# Mutations at the interface between a nanobody and KdsD

The starting design was a nanobody (VHH) of 121 residues, modelled against arabinose 5-phosphate isomerase KdsD from Gammaproteobacteria. The target sequence may represent a single domain of the enzyme.

Target: MLLRVSDLMHQGDRLPRVASGSPLRDALLEITRQGLGFTCVVDPDDRLVGVYTDGDLRRTLDQHADLSGLKVDDVMTAPGKRISPDTLAAEAVRIMEDNRITALAVVDDEGHPVGALHMHDLLASGVI

Starting design: QVQLQESGGGLVQPGGSLRLSCAASGRTGSILLMSWFRQAPGKEREFVAVAAKGGRRTFYADSVQGRFTVSRDDAKNTVYLQMNSLKPEDTAVYYCAIFAITSPSTSKDYWGQGTQVTVSA

Folding the sequences together gives this model.
Amino acid sequence: MLLRVSDLMHQGDRLPRVASGSPLRDALLEITRQGLGFTCVVDPDDRLVGVYTDGDLRRTLDQHADLSGLKVDDVMTAPGKRISPDTLAAEAVRIMEDNRITALAVVDDEGHPVGALHMHDLLASGVI
Amino acid sequence: QVQLQESGGGLVQPGGSLRLSCAASGRTGSILLMSWFRQAPGKEREFVAVAAKGGRRTFYADSVQGRFTVSRDDAKNTVYLQMNSLKPEDTAVYYCAIFAITSPSTSKDYWGQGTQVTVSA
């Protein structure tokens, strides 16, 4: 059975997102609340402009003693790696491995985030 | 595997104080965030506080800012929540959570079982 990203992704209220220009604190809260290790960063039209990931958080903590003045845009990965809901789950694994990331934003043809996929979802499904 | 053990909950009068602790054990890897959440009856779980690795980078929900202090001891993989000036609306089950990097390409959230805090006259 060939699983696609849309079969496994978190969506709706389970989709981590913050607005571009938000204080970094908001991104940390969203990462913690959703439990997926990252958040999408979106513009006013709800288009993906970047992601703030667990790797970005590690680098932020290594490089900044004081986080209080940072906005998510200052430290995020832009444009961020993204995939289609139609992408095969096995290909999502390859993308995560090749880019050394644990989660991916899933976007539609217009660049709107429609889902989030974590490595744990792939493990739970048996793809890997 | 990783296990989280919360302690320190109980019954307290309004204006009182409690100190919660949560120790993480097992193969935790690098723990980037240690957090407290709470869930009151009939409500969704809500964020309370988070301490980022290094211990001095902390953030709080607006409802607890100035009353609660989160701290962590990275040598013991333990997070604490000092709760002062407690109010009846602080009544909830308090959950510990950690966000950890367990391998170069893998991160995971782990959650404790919760400890009850009741603030009642």
């Amino acid at each position: 059975m060939l699983l696609r990203v849309s079969d496994l992704m978190h969506q709706g209220d389970r989709l981590p997102r913050v607005a571009s220009g938000s204080p970094l604190r908001d991104a940390l809260l969203e990462i913690t609340r959703q439990g997926l290790g990252f958040t999408c960063v979106v513009d006013p039209d709800d288009r993906l402009v970047g992601v703030y990931t667990d790797g970005d958080l590690r680098r932020t903590l290594d490089q900044h003693a004081d986080l209080s003045g940072l906005k998510v845009d200052d430290v995020m990965t832009a444009p961020g790696k993204r995939i289609s809901p139609d992408t095969l789950a096995a290909e999502a694994v390859r993308i995560m491995e090749d880019n050394r990331i644990t989660a991916l934003a899933v976007v539609d043809d217009e660049g709107h985030p429609v889902g989030a996929l974590h490595m744990h979802d792939l493990l739970a499904s048996g793809v890997i | 595997q990783v296990q989280l053990q919360e302690s320190g909950g109980g019954l307290v009068q309004p204006g009182g104080s409690l100190r919660l602790s949560c120790a993480a054990s097992g193969r935790t890897g690098s723990i980037l965030l240690m957090s407290w959440f709470r869930q009151a009856p009939g409500k969704e779980r809500e964020f309370v506080a988070v301490a980022a690795k290094g211990g001095r980078r902390t953030f709080y929900a607006d409802s607890v800012q100035g009353r609660f202090t989160v701290s962590r001891d990275d040598a013991k993989n333990t997070v604490y929540l000092q709760m002062n000036s407690l109010k009846p609306e602080d009544t909830a089950v308090y959950y510990c959570a950690i966000f950890a990097i367990t391998s170069p390409s893998t991160s995971k959230d782990y959650w404790g079982q919760g400890t009850q805090v009741t603030v009642s006259a």

Residues are numbered sequentially along each chain, not by an antibody scheme. All structures and effects reported here came from comparing computed models, and none was measured.

The nanobody sat across two helical stretches of the target and their adjoining loops. From CDR1, L32 and L33 lay against target L57, while framework residues F37 and F47 covered target T32 and L29, respectively. In CDR2, R57 reached the target segment from L61 to L67, F59 rested on target R25, L28 and L67, and the backbone of the following framework residue, Y60, hydrogen-bonded to target R25. CDR3 gathered F99, I101 and S107 around target D54 and placed D109 against target G35.

## 1. K108Y

When K108Y was introduced, predicted binding to the target stayed level. Neither the lysine nor the tyrosine at this CDR3 position kept a steady contact with the target, so exchanging a positive charge for an aromatic ring appeared to matter little. The starting design remained the running best.

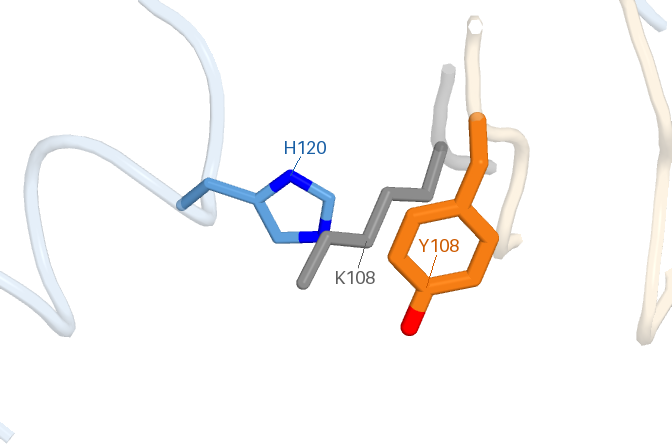
K108Y near target H120, with the old side chain in gray, the new one in orange and target residues in blue. In every panel, a dashed line is a polar contact in that particular model; the discussion ignores those that don't recur across predictions.

## 2. A52K

A52K was predicted to leave the nanobody binding less tightly, and it was set aside. The CDR2 alanine had only grazed target L61, and with lysine the complex could not be modelled reliably. A long, charged side chain may have been hard to accommodate beside this leucine-rich surface.

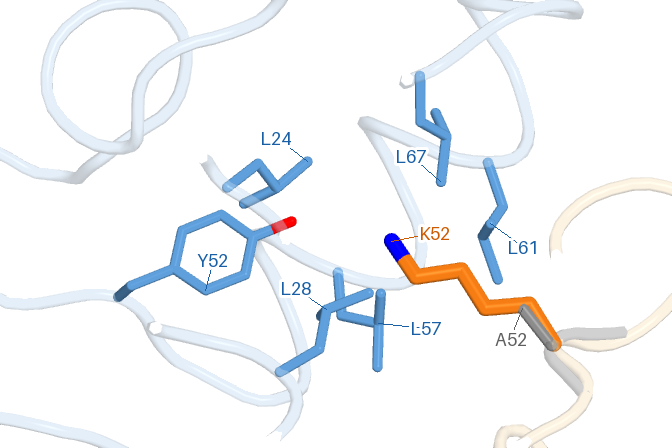
A52K, laid onto the earlier design's pose, with target L24, L28, Y52, L57, L61 and L67.

## 3. K53L

K53L was predicted to bind about as well as the running best, which was retained. Lysine and leucine at this CDR2 position both merely brushed target L61. A hydrophobic side chain helps chiefly when it is buried, and this one apparently lay too far out.

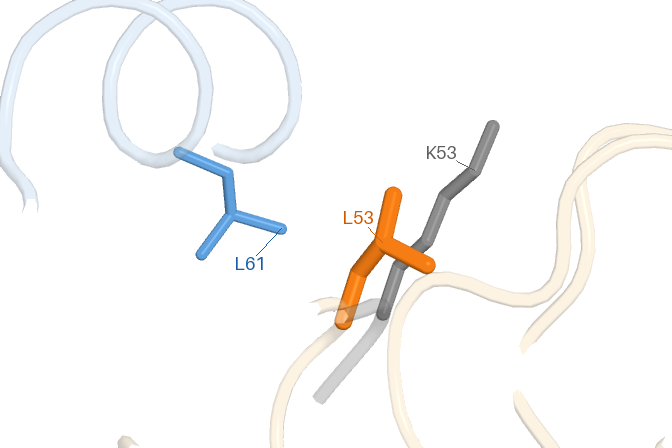
K53L beside target L61.

## 4. K108L

The prediction for K108L was a loss of binding, and the mutation was not kept. The CDR3 lysine had no lasting contact with the target, yet the leucine mutant had no dependable binding pose. Since tyrosine had been tolerated here, loss of the charge alone was an unlikely cause, and the contacts offered no explanation.

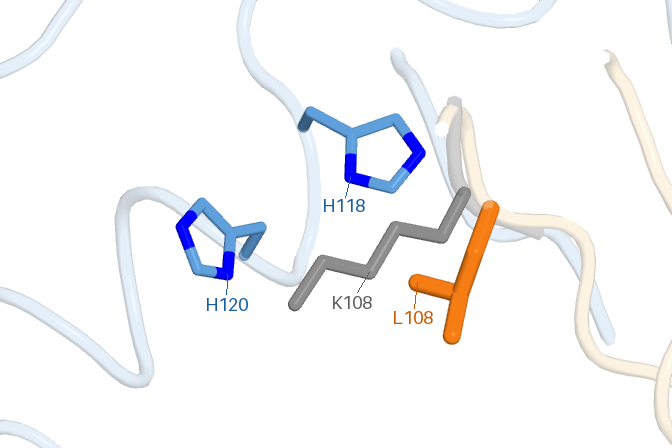
K108L with target H118 and H120.

## 5. S30D

With S30D in place, predicted binding rose sharply. The CDR1 serine had made no consistent contact, whereas the aspartate formed a salt bridge with target R58. A carboxylate is a natural partner for arginine, and the pairing may have contributed, although one model could not establish it as the cause. This mutant became the running best.

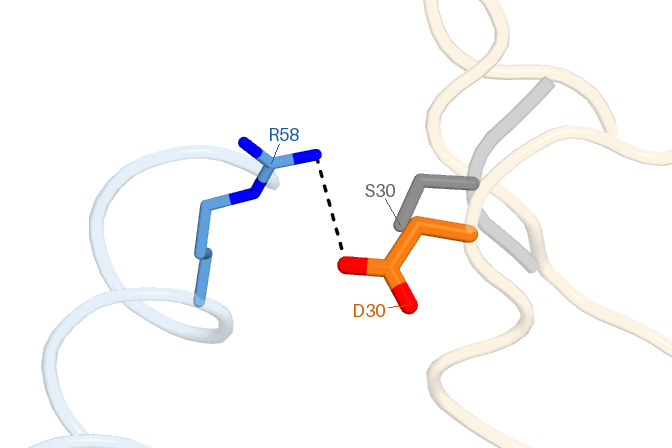
S30D with target R58.

## 6. F59G

F59G was expected to weaken binding greatly and was rejected. The CDR2 phenylalanine had lain against target R25, L28 and L67, and without it no convincing pose emerged. Glycine presumably left this largely hydrophobic patch uncovered, and may also have made the binder's backbone more flexible.

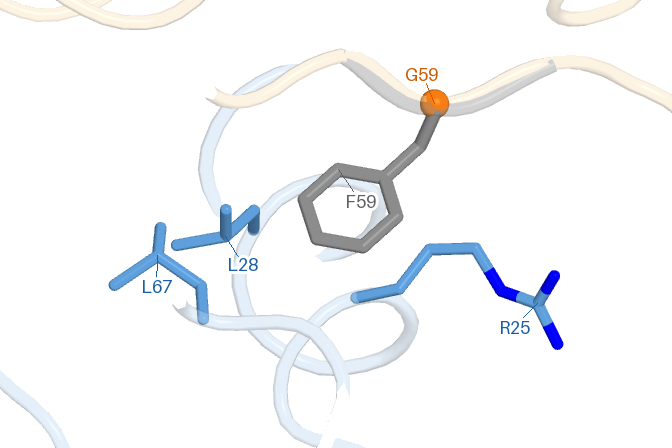
F59G, laid onto the earlier design's pose, with target R25, L28 and L67.

## 7. D109S

D109S was predicted to bind better than the running best. In that design, the CDR3 aspartate made only glancing contact with target I31, T32, G35 and L36. The serine hydrogen-bonded to the backbone of target T32, and binder F47 gained packing against target R25. A neutral hydroxyl, which can donate a hydrogen bond, plausibly suited this uncharged stretch better than a carboxylate. The running best now carried S30D+D109S.

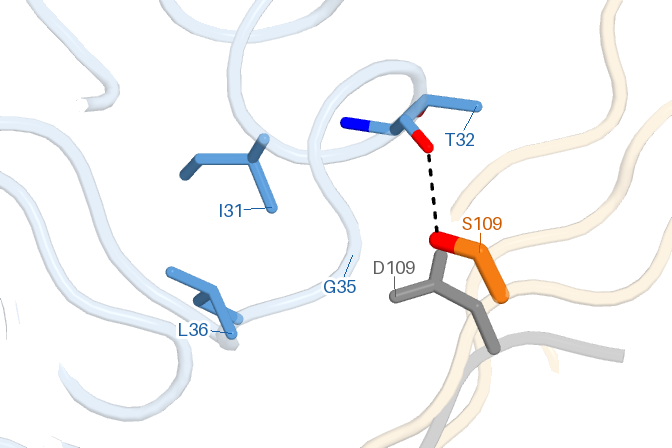
D109S with target I31, T32, G35 and L36.

## 8. F59Q

For F59Q, the computed effect on binding was a loss. Glutamine still packed against target R25 and added a hydrogen bond to its backbone, but gave up the ring's contacts with target L28 and L67. Binder F37 picked up target L29, while binder F47 lost target R25. The new polar bond apparently did not repay the lost hydrophobic packing, and phenylalanine was retained.

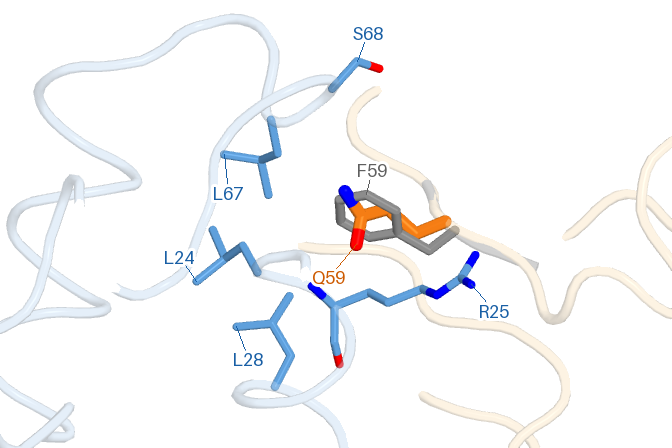
F59Q with target L24, R25, L28, L67 and S68.

## 9. F59D

When F59D was made, predicted binding fell steeply. Aspartate lay against target R25 and formed a salt bridge with it, and binder F37 again reached target L29, but the contacts from position 59 to target L28 and L67 disappeared. Together with the glycine and glutamine mutants, this suggested that covering those leucines mattered more than pairing with the arginine. The running best was unchanged.

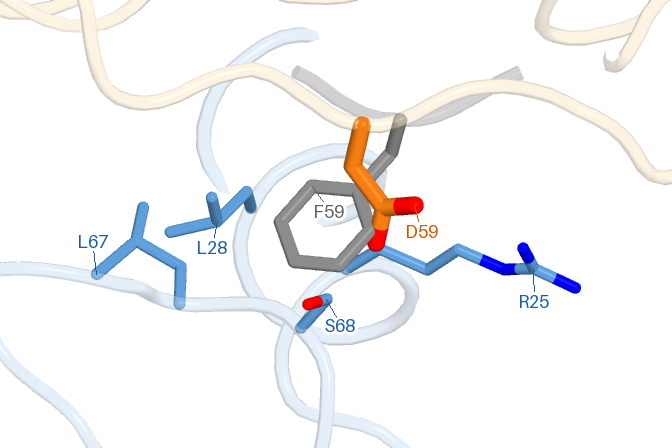
F59D with target R25, L28, L67 and S68.

## 10. R57I

R57I was predicted to loosen binding and was not carried forward. The CDR2 arginine had hydrogen-bonded to the backbone of target L61 and H64 while lying along L61, A65 and L67. Isoleucine kept only the packing against A65 and L67. Binder D30 gained packing and a salt bridge with target R58, whereas binder I101 lost that residue and binder F47 lost target R25. Arginine likely suited the site because it combines a long aliphatic stem with donors for backbone carbonyls near a helix end.

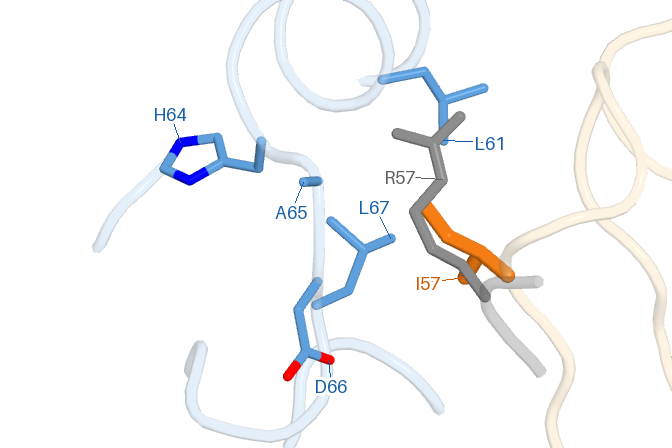
R57I with target L61, H64, A65, D66 and L67.

## 11. L32F

L32F was expected to bind far less well than the running best and was discarded. The CDR1 leucine had nestled against target L57 and L61, but the phenylalanine mutant could not be placed on the target with confidence. Both side chains are hydrophobic, so the difficulty probably lay in fitting a larger, rigid ring against the helix.

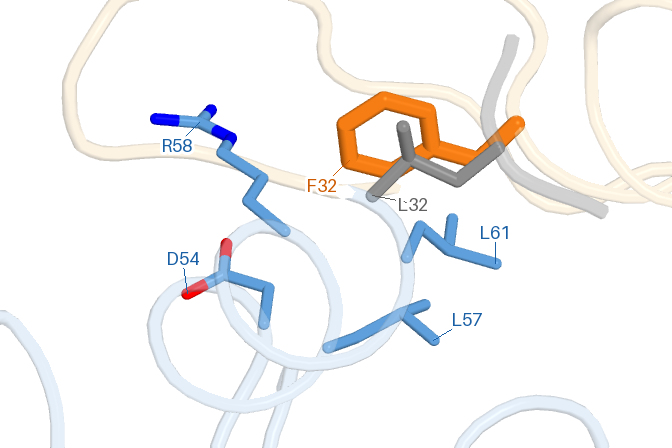
L32F with target D54, L57, R58 and L61.

## 12. D30N

The predicted effect of D30N was essentially no change, and aspartate was kept. In the model of the running best, binder D30 no longer held its salt bridge to target R58 steadily, and asparagine made no stable contact either. The negative charge thus seemed dispensable in this background, which cast doubt on the salt bridge as the whole explanation for the earlier gain from S30D.

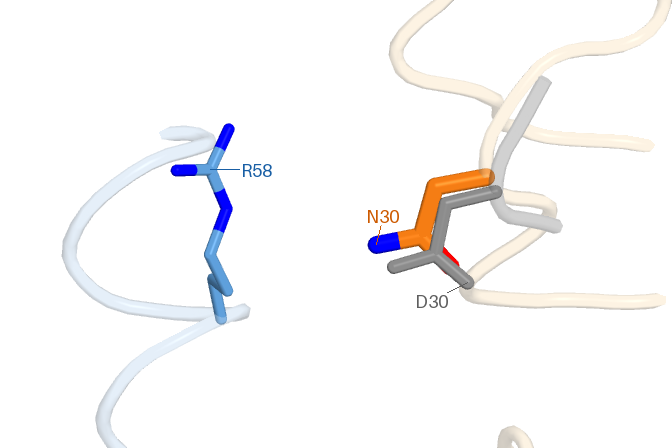
D30N with target R58.

## 13. S109T

On introducing S109T, predicted binding held roughly steady. Threonine preserved the serine's hydrogen bond to the backbone of target T32 and also packed against that residue. Binder W111 lost its own contact with target T32, and the salt bridge between binder D30 and target R58 reappeared. The shared hydroxyl seemed to be the useful feature, and serine stayed in the running best.

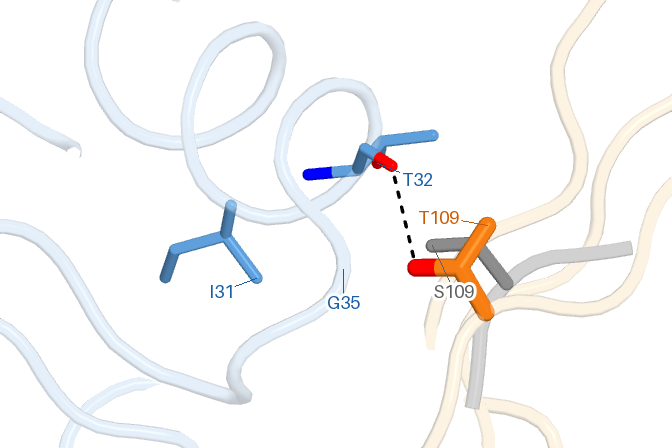
S109T with target I31, T32 and G35.

## 14. S35E

S35E was expected to leave the nanobody a much weaker binder, so it was dropped. The CDR1 serine had scarcely reached target T32. Glutamate hydrogen-bonded to that threonine and packed against it, but binder F37 lost its contact there. The larger side chain may have crowded out the aromatic ring while bringing a poorly compensated charge into the interface.

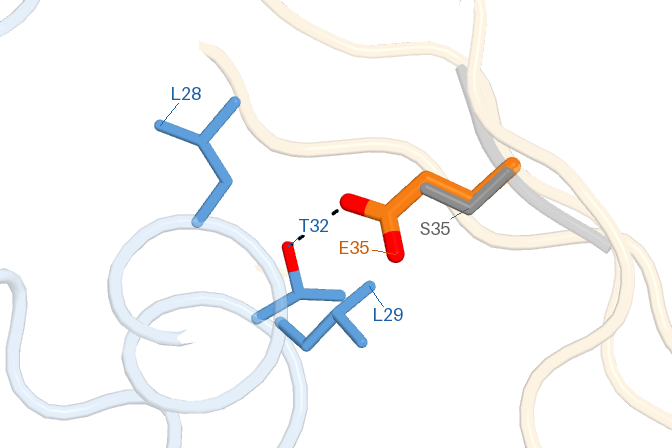
S35E with target L28, L29 and T32.

## 15. F99M

Compared with the running best, F99M was predicted to bind much more weakly. The CDR3 phenylalanine had spanned target I31, G37, D54 and L57, and methionine retained all but G37. Binder I101 lost target D54 and binder F47 lost target R25, although the backbone of binder S107 gained a hydrogen bond to target D54. A flexible chain probably could not replace a flat ring lying over a glycine, and the mutation was not adopted.

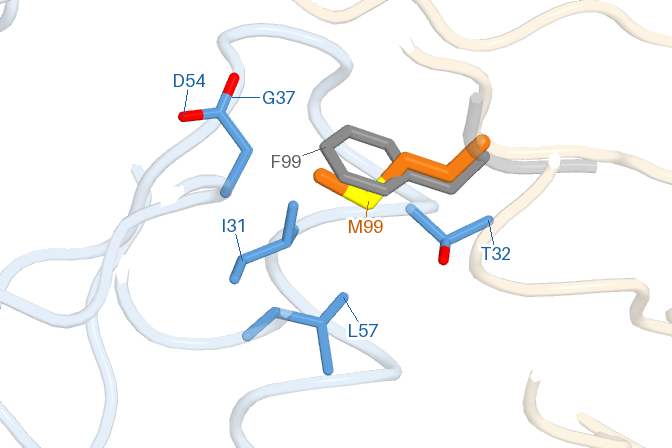
F99M with target I31, T32, G37, D54 and L57.

## 16. L32G

The computed outcome for L32G was a large loss of binding, leaving the running best as it was. Glycine removed the side chain that had met target L57 and L61, and no reliable pose remained. With phenylalanine also poorly tolerated, this CDR1 position appeared to need a hydrophobic group of about leucine's size and shape.

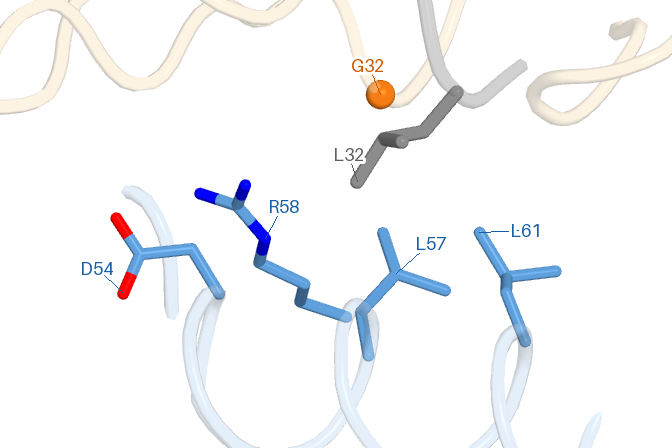
L32G with target D54, L57, R58 and L61.

## 17. F99L

When F99L was introduced, predicted binding dropped substantially. Leucine reached only target I31, abandoning the phenylalanine's contacts with G37, D54 and L57. The backbone of binder S107 again bonded to target D54, and binder W111 lost target T32. As with methionine, hydrophobicity alone seemed insufficient without the breadth of the ring, so phenylalanine was kept.

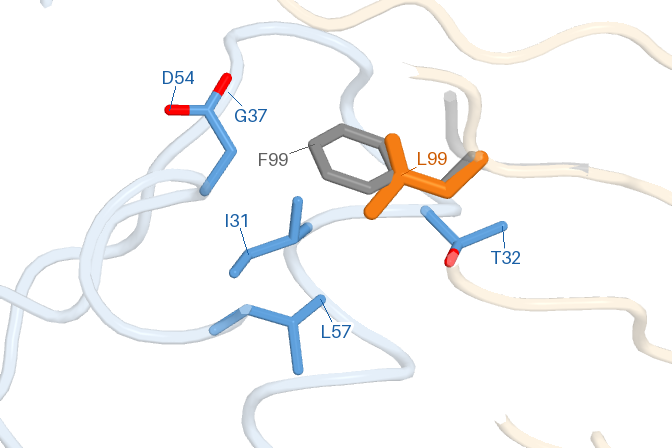
F99L with target I31, T32, G37, D54 and L57.

## 18. L33Y

L33Y was predicted to reduce binding severely and was not retained. Tyrosine met target L28 and L57, just as the CDR1 leucine had, but the nanobody adopted a different pose. The contacts at this position did not account for the loss, though the bulkier ring may have forced the binder to reseat itself.

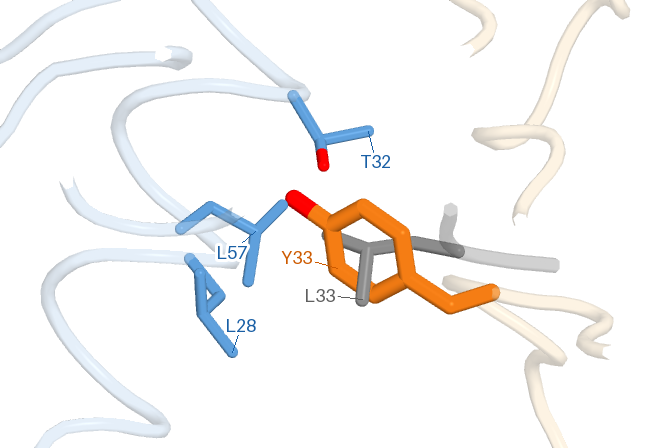
L33Y with target L28, T32 and L57.

## The resulting design and the target's preferences

The best design overall was S30D+D109S. It was predicted to bind far better than the starting design, and its interface was modelled with confidence.

Final design: QVQLQESGGGLVQPGGSLRLSCAASGRTGDILLMSWFRQAPGKEREFVAVAAKGGRRTFYADSVQGRFTVSRDDAKNTVYLQMNSLKPEDTAVYYCAIFAITSPSTSKSYWGQGTQVTVSA

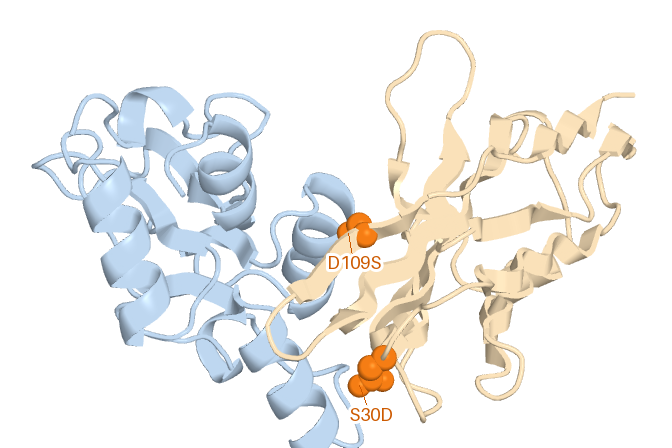
The final complex, with the target in pale blue, the binder in pale orange and the side chains that differ from the start as orange spheres.

The predictions favored closely fitted hydrophobic side chains over the target's nonpolar surface. On the binder, these were leucine at 32 against target L57 and L61, leucine at 33 against target L28 and L57, phenylalanine at 59 over target R25, L28 and L67, and phenylalanine at 99 across target I31, G37, D54 and L57. Binder F37, F47, Y60, D62, I101, S107 and W111 also contributed contacts but were never mutated.

Among polar residues, the models favored arginine at binder position 57 and serine or threonine at 109, all able to hydrogen-bond to the target's backbone. Aspartate at binder position 30 was preferred to serine, with asparagine serving about equally well. Positions 53 and 108 offered no predicted gain, and leucine at 108 was unfavorable.

The predictions argued against long, charged side chains at the small binder positions 35 and 52, aromatic rings at 32 and 33, glycine at 32 or 59, and aliphatic substitutes at 99. They also disfavored trading hydrophobic packing for a new hydrogen bond or salt bridge, an exchange that lowered predicted binding wherever it occurred.